# Side-chain replacements in a nanobody against L-rhamnose 1-epimerase

This site on L-rhamnose 1-epimerase from Actinomycetes poses a mixed chemical problem. Its alanine-rich helical surface offers small nonpolar side chains to cover, while nearby acidic residues, an arginine and exposed loop backbone need polar partners if they lose their water. A binder has to accommodate both kinds of surface.

Target sequence: MRHFCFQLQVKPGHFAAYRAAHAAVWPDMLKALQETGWHNYSIFMREDGLLIGYFEAEDLQANLDGMAATEVNARWQASMADHFVDLDVPVDQAFQYLDEVFNLDDQLGQS

Starting nanobody (VHH): EVQLVESGGGLVKPGGSLRLSCAASGFTVSSAYMAWFRQAPGKEREFVSAITLSGRPYYARSVKGRFTISRDNAKNSLYLQMNSLRAEDTAVYYCAAFIPPEGGDGGEWPSYWGQGTLVTVSS

Here is the predicted structure of the unmutated complex.
Amino acid sequence: MRHFCFQLQVKPGHFAAYRAAHAAVWPDMLKALQETGWHNYSIFMREDGLLIGYFEAEDLQANLDGMAATEVNARWQASMADHFVDLDVPVDQAFQYLDEVFNLDDQLGQS
Amino acid sequence: EVQLVESGGGLVKPGGSLRLSCAASGFTVSSAYMAWFRQAPGKEREFVSAITLSGRPYYARSVKGRFTISRDNAKNSLYLQMNSLRAEDTAVYYCAAFIPPEGGDGGEWPSYWGQGTLVTVSS
Repeated sequence: MRHFCFQLQVKPGHFAAYRAAHAAVWPDMLKALQETGWHNYSIFMREDGLLIGYFEAEDLQANLDGMAATEVNARWQASMADHFVDLDVPVDQAFQYLDEVFNLDDQLGQS
Repeated sequence: EVQLVESGGGLVKPGGSLRLSCAASGFTVSSAYMAWFRQAPGKEREFVSAITLSGRPYYARSVKGRFTISRDNAKNSLYLQMNSLRAEDTAVYYCAAFIPPEGGDGGEWPSYWGQGTLVTVSS
């Protein structure tokens, strides 16, 4: 399974709204993420609104295509659209992916 | 009751232009995330463009630079100007509204959809 890490910036003044929305994500949204192949998905927020997201997936594009086909993701993207700085595409298409530079299990030869 | 009525679809040659309109009733377009989706035969419905409550436009990467979304609050209407049309843009185009829930209903936004208008891009 491949590892993905991304960053995004939440608007000043929107941090509490962002936290509240993620404290109790809609059940159908959680189910859609599970069914479209997102594993070990965590989002971390720095005090200045920088988000770091991490997840594992077999095929990122297949995950994205599966989510794009769901009606719940359309509603979720609509609800999130005004929380972020400098976006002009839906949030889940705007992730700024980071390169993986170290993984312990890879270097130990574990699979 | 929320209603969305699309118009402006038709047959156009590749490279041509078309303007879609969506007349909204039962809510104010500035109070919703307003969007265009499209569905080609045999494919899933896909996002095309949206304008947020704050007025920020969003575009799918495949249409960015060719399509322009706008809304007219006075006419309570949403528009999609489609330029440089390609055969791959052939689809039924749907107007959609995603409206923030009132009264703390747990944060889920209902969606409302029009009946669609057909755009055919053919040489």

All structures and outcomes here are computed, so each change in binding is a prediction rather than a measurement. Numbering is sequential along each chain and follows no antibody scheme. Each variant is made from, and compared with, the incumbent, meaning the best design so far.

## 1. F98L

F98L, in CDR3, gives a large predicted loss. The binder's F98 lies against A74, R75 and A78 on a target helix, whereas the leucine variant cannot be placed reliably. A broad, flat ring may cover this surface better than a smaller, branched side chain.

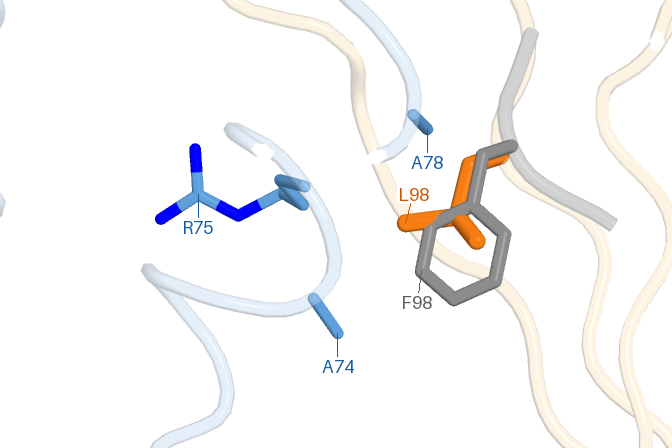
F98L beside target A74, R75 and A78, with the old side chain gray, the new one orange and target residues blue. Dashes in these pictures mark polar contacts in a single prediction; some don't hold up in repeat predictions, and the text doesn't count them.

## 2. W109Y

The predicted effect of W109Y, also in CDR3, is strongly negative. Tryptophan touches target W26, A78 and S79, and tyrosine keeps only A78 and S79. The smaller ring probably cannot span the distance to W26. Elsewhere, binder E108 gains a backbone hydrogen bond to target R75 but approaches the like-charged target D28, and binder S54 loses its backbone hydrogen bond to target D82.

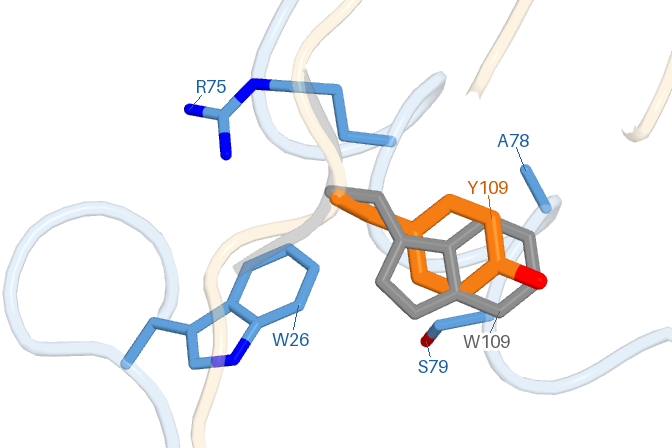
W109Y with target W26, R75, A78 and S79.

## 3. E108D+W109Y

Combining E108D+W109Y in CDR3 produces a large predicted loss. Both original residues touch target W26, and both replacements are smaller. The modelled complex is too uncertain to supply new contacts. Since W109Y alone is already costly, the effect of E108D remains unknown.

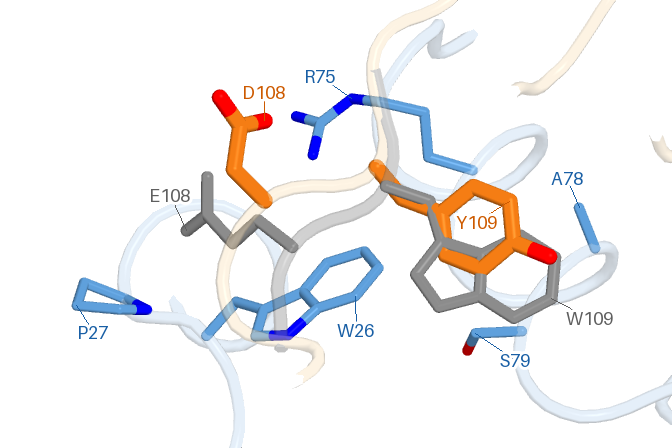
E108D+W109Y with target W26, P27, R75, A78 and S79.

## 4. E108W

E108W has a strongly negative predicted effect. The incumbent's glutamate rests against target W26, which might seem a good neighbour for another aromatic ring, yet no dependable binding arrangement emerges. The indole may be too bulky here, or the loop may need a charged residue.

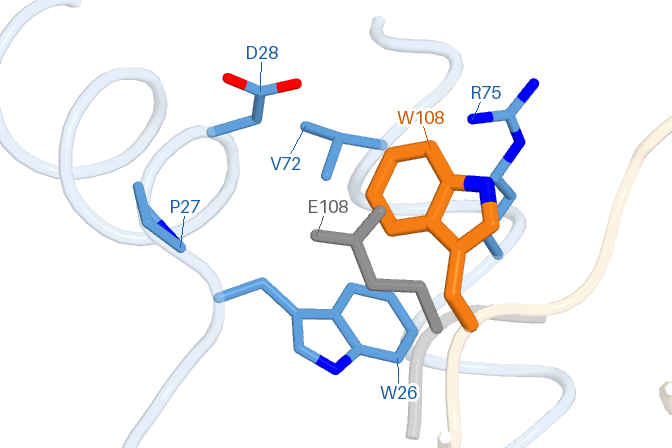
E108W among target W26, P27, D28, V72 and R75.

## 5. S111R

A large predicted loss follows S111R in CDR3. Serine hydrogen-bonds to target E71 and touches target R75. Arginine could in principle pair with E71, but it also brings length and positive charge toward R75. Crowding or repulsion is plausible, although the variant's placement is too doubtful to show either.

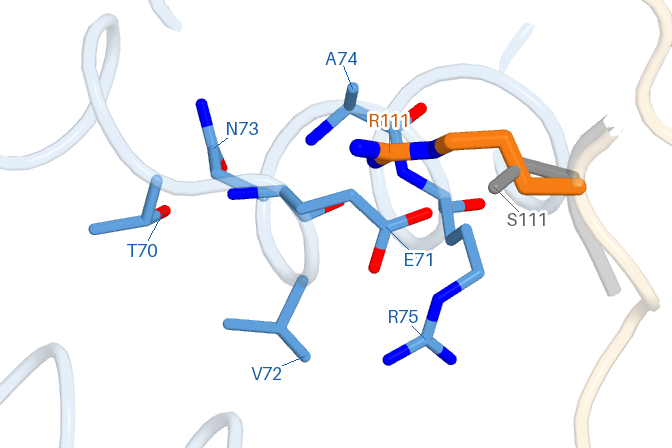
S111R laid onto the incumbent's pose, near target E71, A74 and R75.

## 6. Y33W

In CDR1, Y33W brings a large predicted loss. The binder's tyrosine covers target A78 and A81, and with tryptophan the nanobody has no well-defined position. Alanines allow a close approach to the helix, so there may be little room for a wider ring.

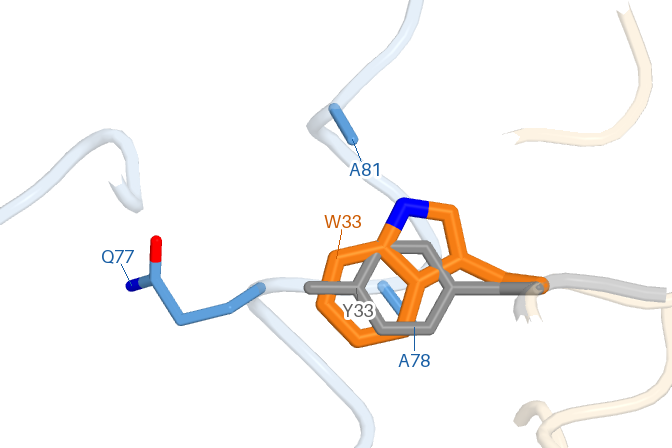
Y33W beside target Q77, A78 and A81.

## 7. E108L

For E108L, the predicted effect is strongly negative. Leucine offers a nonpolar surface where glutamate meets target W26, but the resulting complex is unreliable. Because leucine and tryptophan both fare badly, the loss of glutamate's charge or polarity is a simpler explanation than bulk alone.

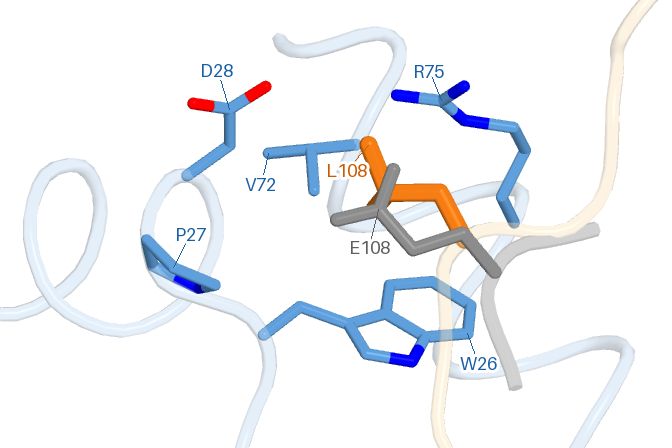
E108L among target W26, P27, D28, V72 and R75.

## 8. Y33F

Y33F removes only a hydroxyl, yet gives a large predicted loss. The ring that meets target A78 and A81 is retained, but the variant cannot be positioned with confidence. No hydrogen bond to the target is seen for the original hydroxyl, so the contacts do not explain this result.

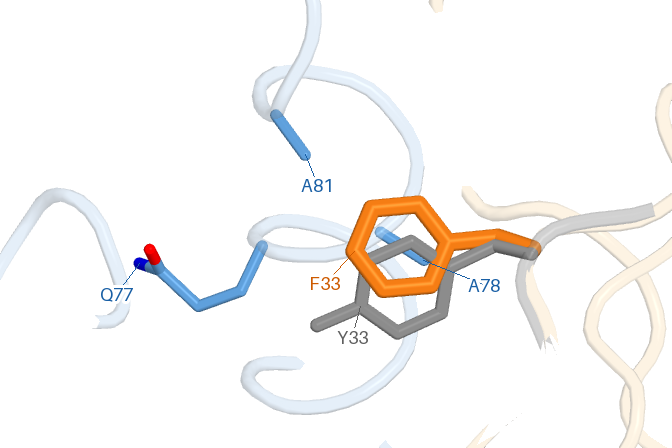
Y33F laid onto the incumbent's pose, with target Q77, A78 and A81.

## 9. R56I

The CDR2 replacement R56I has a strongly negative predicted effect. Arginine lies along target D86 and L87 and hydrogen-bonds to the L87 backbone. The isoleucine variant yields no trustworthy complex. A nonpolar, β-branched side chain probably suits this polar stretch of loop poorly.

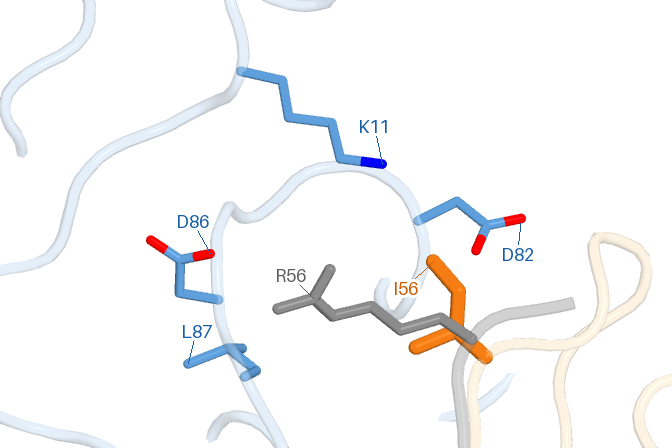
R56I with target K11, D82, D86 and L87.

## 10. Y59R

Y59R, in CDR2, gives a predicted gain, and this variant becomes the incumbent. Tyrosine engages target D88 only through a backbone-to-backbone hydrogen bond. Arginine keeps that bond, lies against D88, and adds a salt bridge and further hydrogen bonding to its backbone.

These additions apparently outweigh the changes nearby. Binder R56 loses its packing against target D86 and L87 and sits near the positive target K11, while binder Y58 loses contact with target P90.

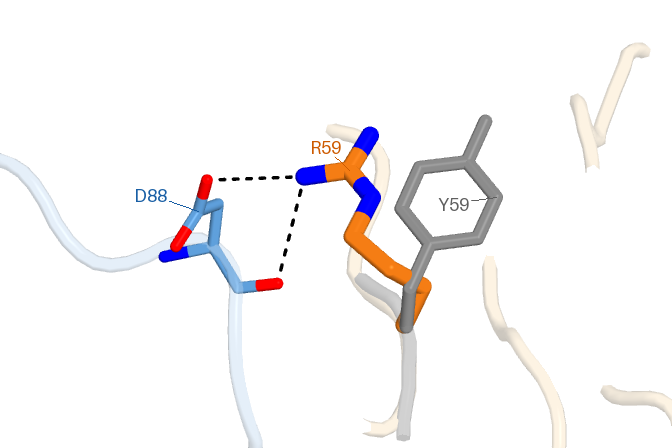
Y59R beside target D88.

## 11. F98L

With R59 now in the binder, F98L again produces a large predicted loss. Removing the ring that covers target A74, R75 and A78 once more leaves the binding arrangement uncertain. The added CDR2 salt bridge does not appear to compensate.

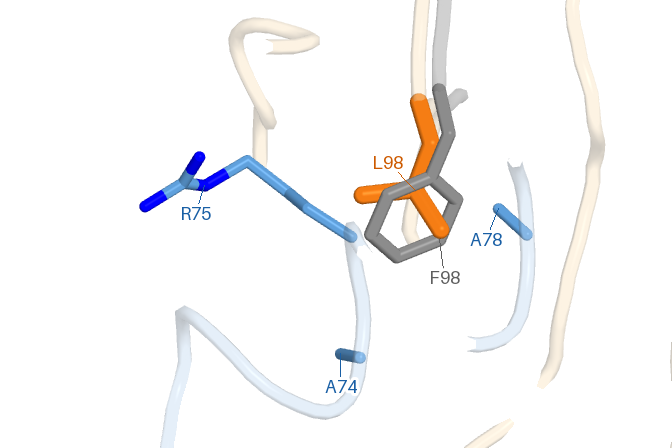
F98L with target A74, R75 and A78.

## 12. W109Y

On the R59 incumbent, the predicted effect of W109Y remains strongly negative. Here tryptophan contacts target W26, A78 and S79, and its backbone hydrogen-bonds to target R75. The tyrosine variant has no reliable placement. Similar outcomes in both backgrounds suggest that the full indole matters.

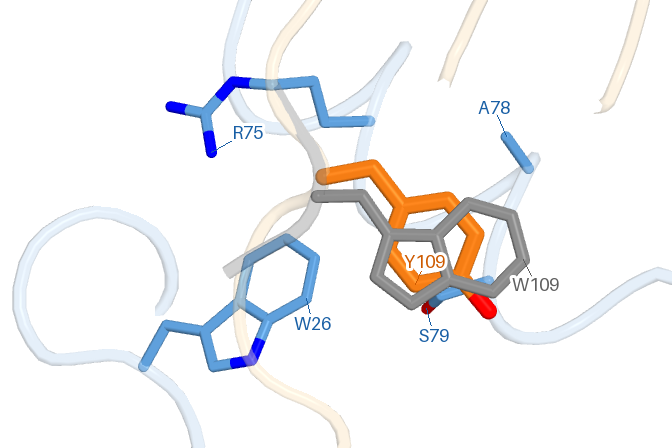
W109Y laid onto the incumbent's pose, with target W26, R75, A78 and S79.

## 13. R56N

R56N has a positive predicted effect and is carried forward. In the incumbent, R56 hydrogen-bonds to the backbone of target F84 but sits close to target K11. Asparagine only grazes target D82, so the gain may come from relieving charge repulsion. Isoleucine also removes the charge and fares badly, albeit in the starting background, which suggests that polarity or shape matters too.

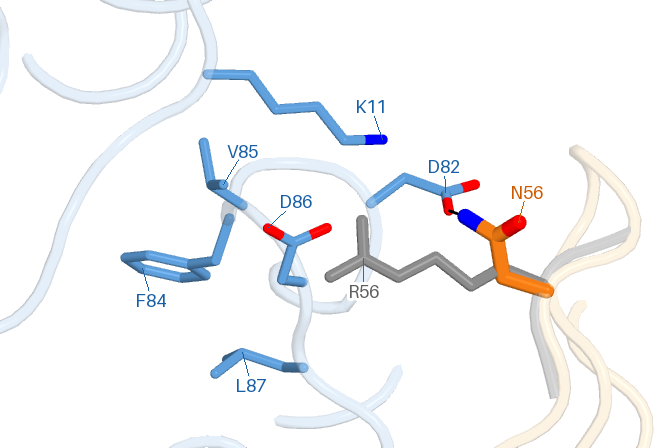
R56N with target K11, D82 and F84 through L87.

## 14. Y58M+R59Y

Together, Y58M+R59Y in CDR2 give a predicted gain, and both pass into the incumbent. Binder Y58 hydrogen-bonds to the backbone of target A81 and touches A81, L87, D88 and V89. Methionine instead lies along target D88, V89 and P90. The restored binder Y59 gives up arginine's side-chain interactions with D88 but keeps the backbone pairing, and binder L53 gains a backbone hydrogen bond to target D82.

A flexible methionine may let CDR2 settle better against the target. Neither replacement is tested alone in this background, however, so the gain belongs to the pair.

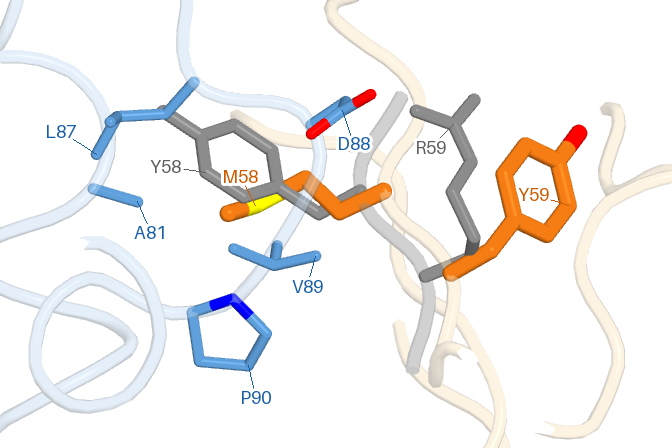
Y58M+R59Y with target A81, L87, D88, V89 and P90.

## 15. F98L+G106M

The CDR3 pair F98L+G106M results in a predicted loss. This time leucine retains phenylalanine's contacts with target A74, R75 and A78. Binder G106 only brushes target W26, and methionine there finds no lasting partner, while binder T52 gains contact with target A81. The loss agrees with the earlier F98L variants, but its smaller size cannot be credited to G106M because the background also differs.

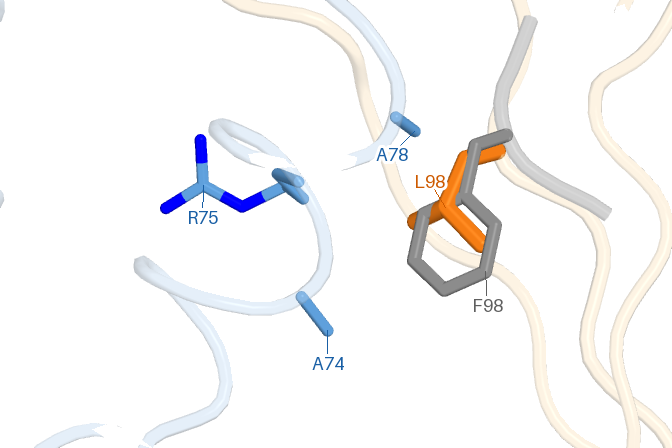
The F98L replacement with target A74, R75 and A78.

## 16. S111L

The predicted effect of S111L is about neutral, and the incumbent keeps serine. Leucine touches target E71 and R75 without serine's hydrogen bond. Binder F37, M58 and W109 also lose contact with target A74, P90 and W26, respectively. The hydrogen bond thus seems dispensable, and arginine's earlier loss more likely reflects its charge or length.

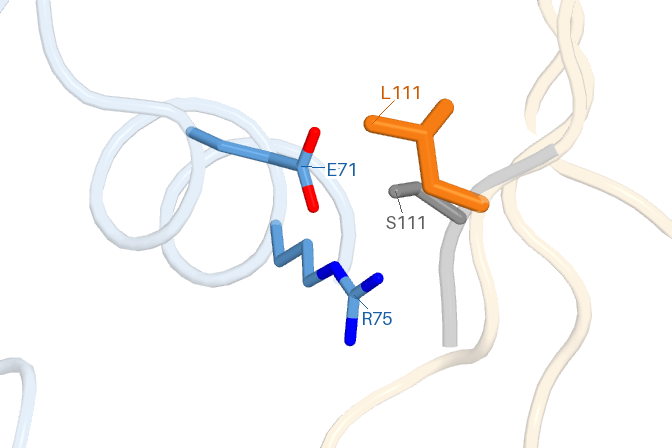
S111L beside target E71 and R75.

## 17. Y59N

Y59N leaves predicted binding essentially unchanged and is not carried forward. Asparagine makes the same backbone-to-backbone hydrogen bond with target D88 as tyrosine. Neither side chain contacts the target, which probably explains why they are interchangeable whereas arginine, which reaches D88, makes a difference.

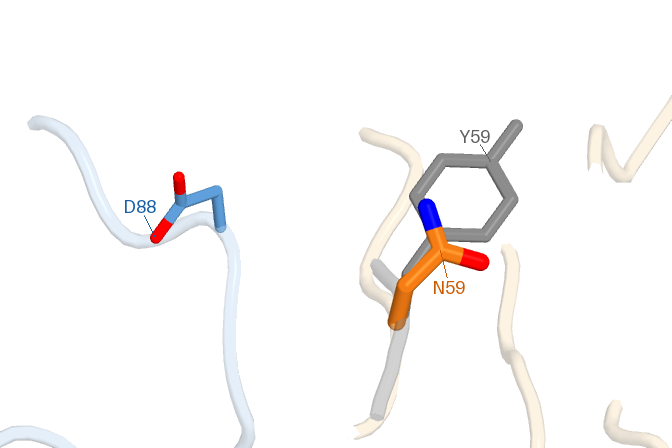
Y59N beside target D88.

## 18. F98Y

F98Y leads to a large predicted loss. Tyrosine preserves the contacts with target A74, R75 and A78 and adds a hydrogen bond to target E71, while binder T52 gains contact with target A81. These contacts do not account for the outcome. One possibility is that burying the hydroxyl costs more than its hydrogen bond returns.

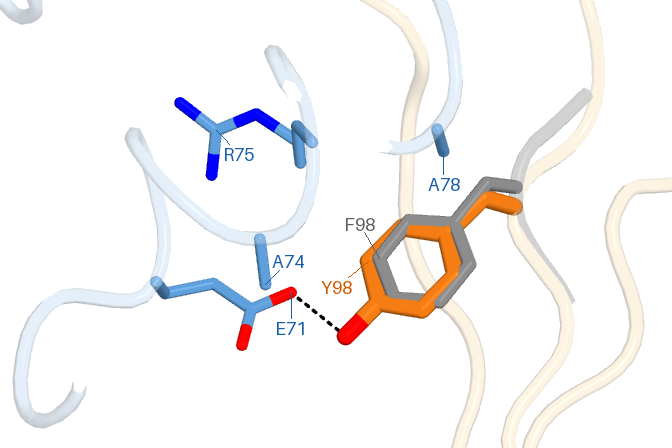
F98Y with target E71, A74, R75 and A78.

## The final design and what the target wants

The best design is variant 14, which differs from the start by R56N+Y58M and shows a large predicted gain over it.

Final sequence: EVQLVESGGGLVKPGGSLRLSCAASGFTVSSAYMAWFRQAPGKEREFVSAITLSGNPMYARSVKGRFTISRDNAKNSLYLQMNSLRAEDTAVYYCAAFIPPEGGDGGEWPSYWGQGTLVTVSS

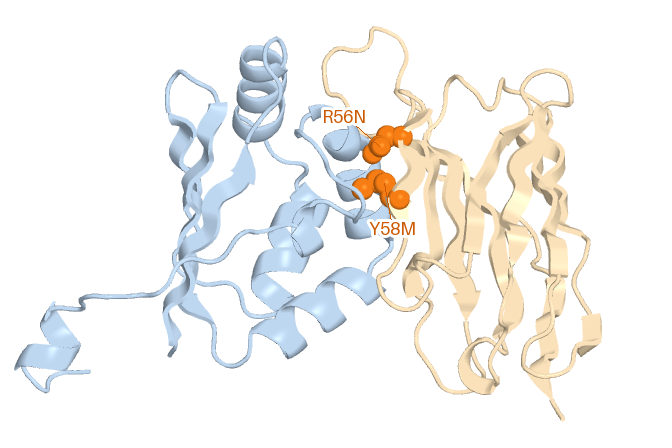
The final complex, with the target pale blue, the binder pale orange and the side chains of R56N+Y58M as orange spheres.

In this confidently modelled complex, aromatic binder residues cover the target helix from A74 to A81 and the neighbouring W26. The predictions favor tyrosine at 33, phenylalanine at 98 and tryptophan at 109. They also favor glutamate at 108, which in the final model touches target W26 and forms a salt bridge with target R75, despite lying near target D28.

Along the acidic stretch, the predictions favor hydrogen bonding, much of it through backbone. Binder T52, L53 and S54 engage target D82, and a neutral, polar asparagine at 56 reaches the backbone of target L87. Methionine at 58, in combination with Y59, suits the target loop from D88 to P90. Position 59 pairs with D88 through its backbone and accepts varied side chains. The framework adds contacts that no variant tests: binder F37, E44 and F47 meet target A74, A69 and P90, respectively, binder R61 reaches target V89 and Q93, and binder K64 forms a salt bridge with target D88.

The predictions disfavor even conservative replacements at binder positions 33, 98 and 109, along with hydrophobic residues at 108 and isoleucine at 56. At 111 they accept serine or leucine, but not arginine.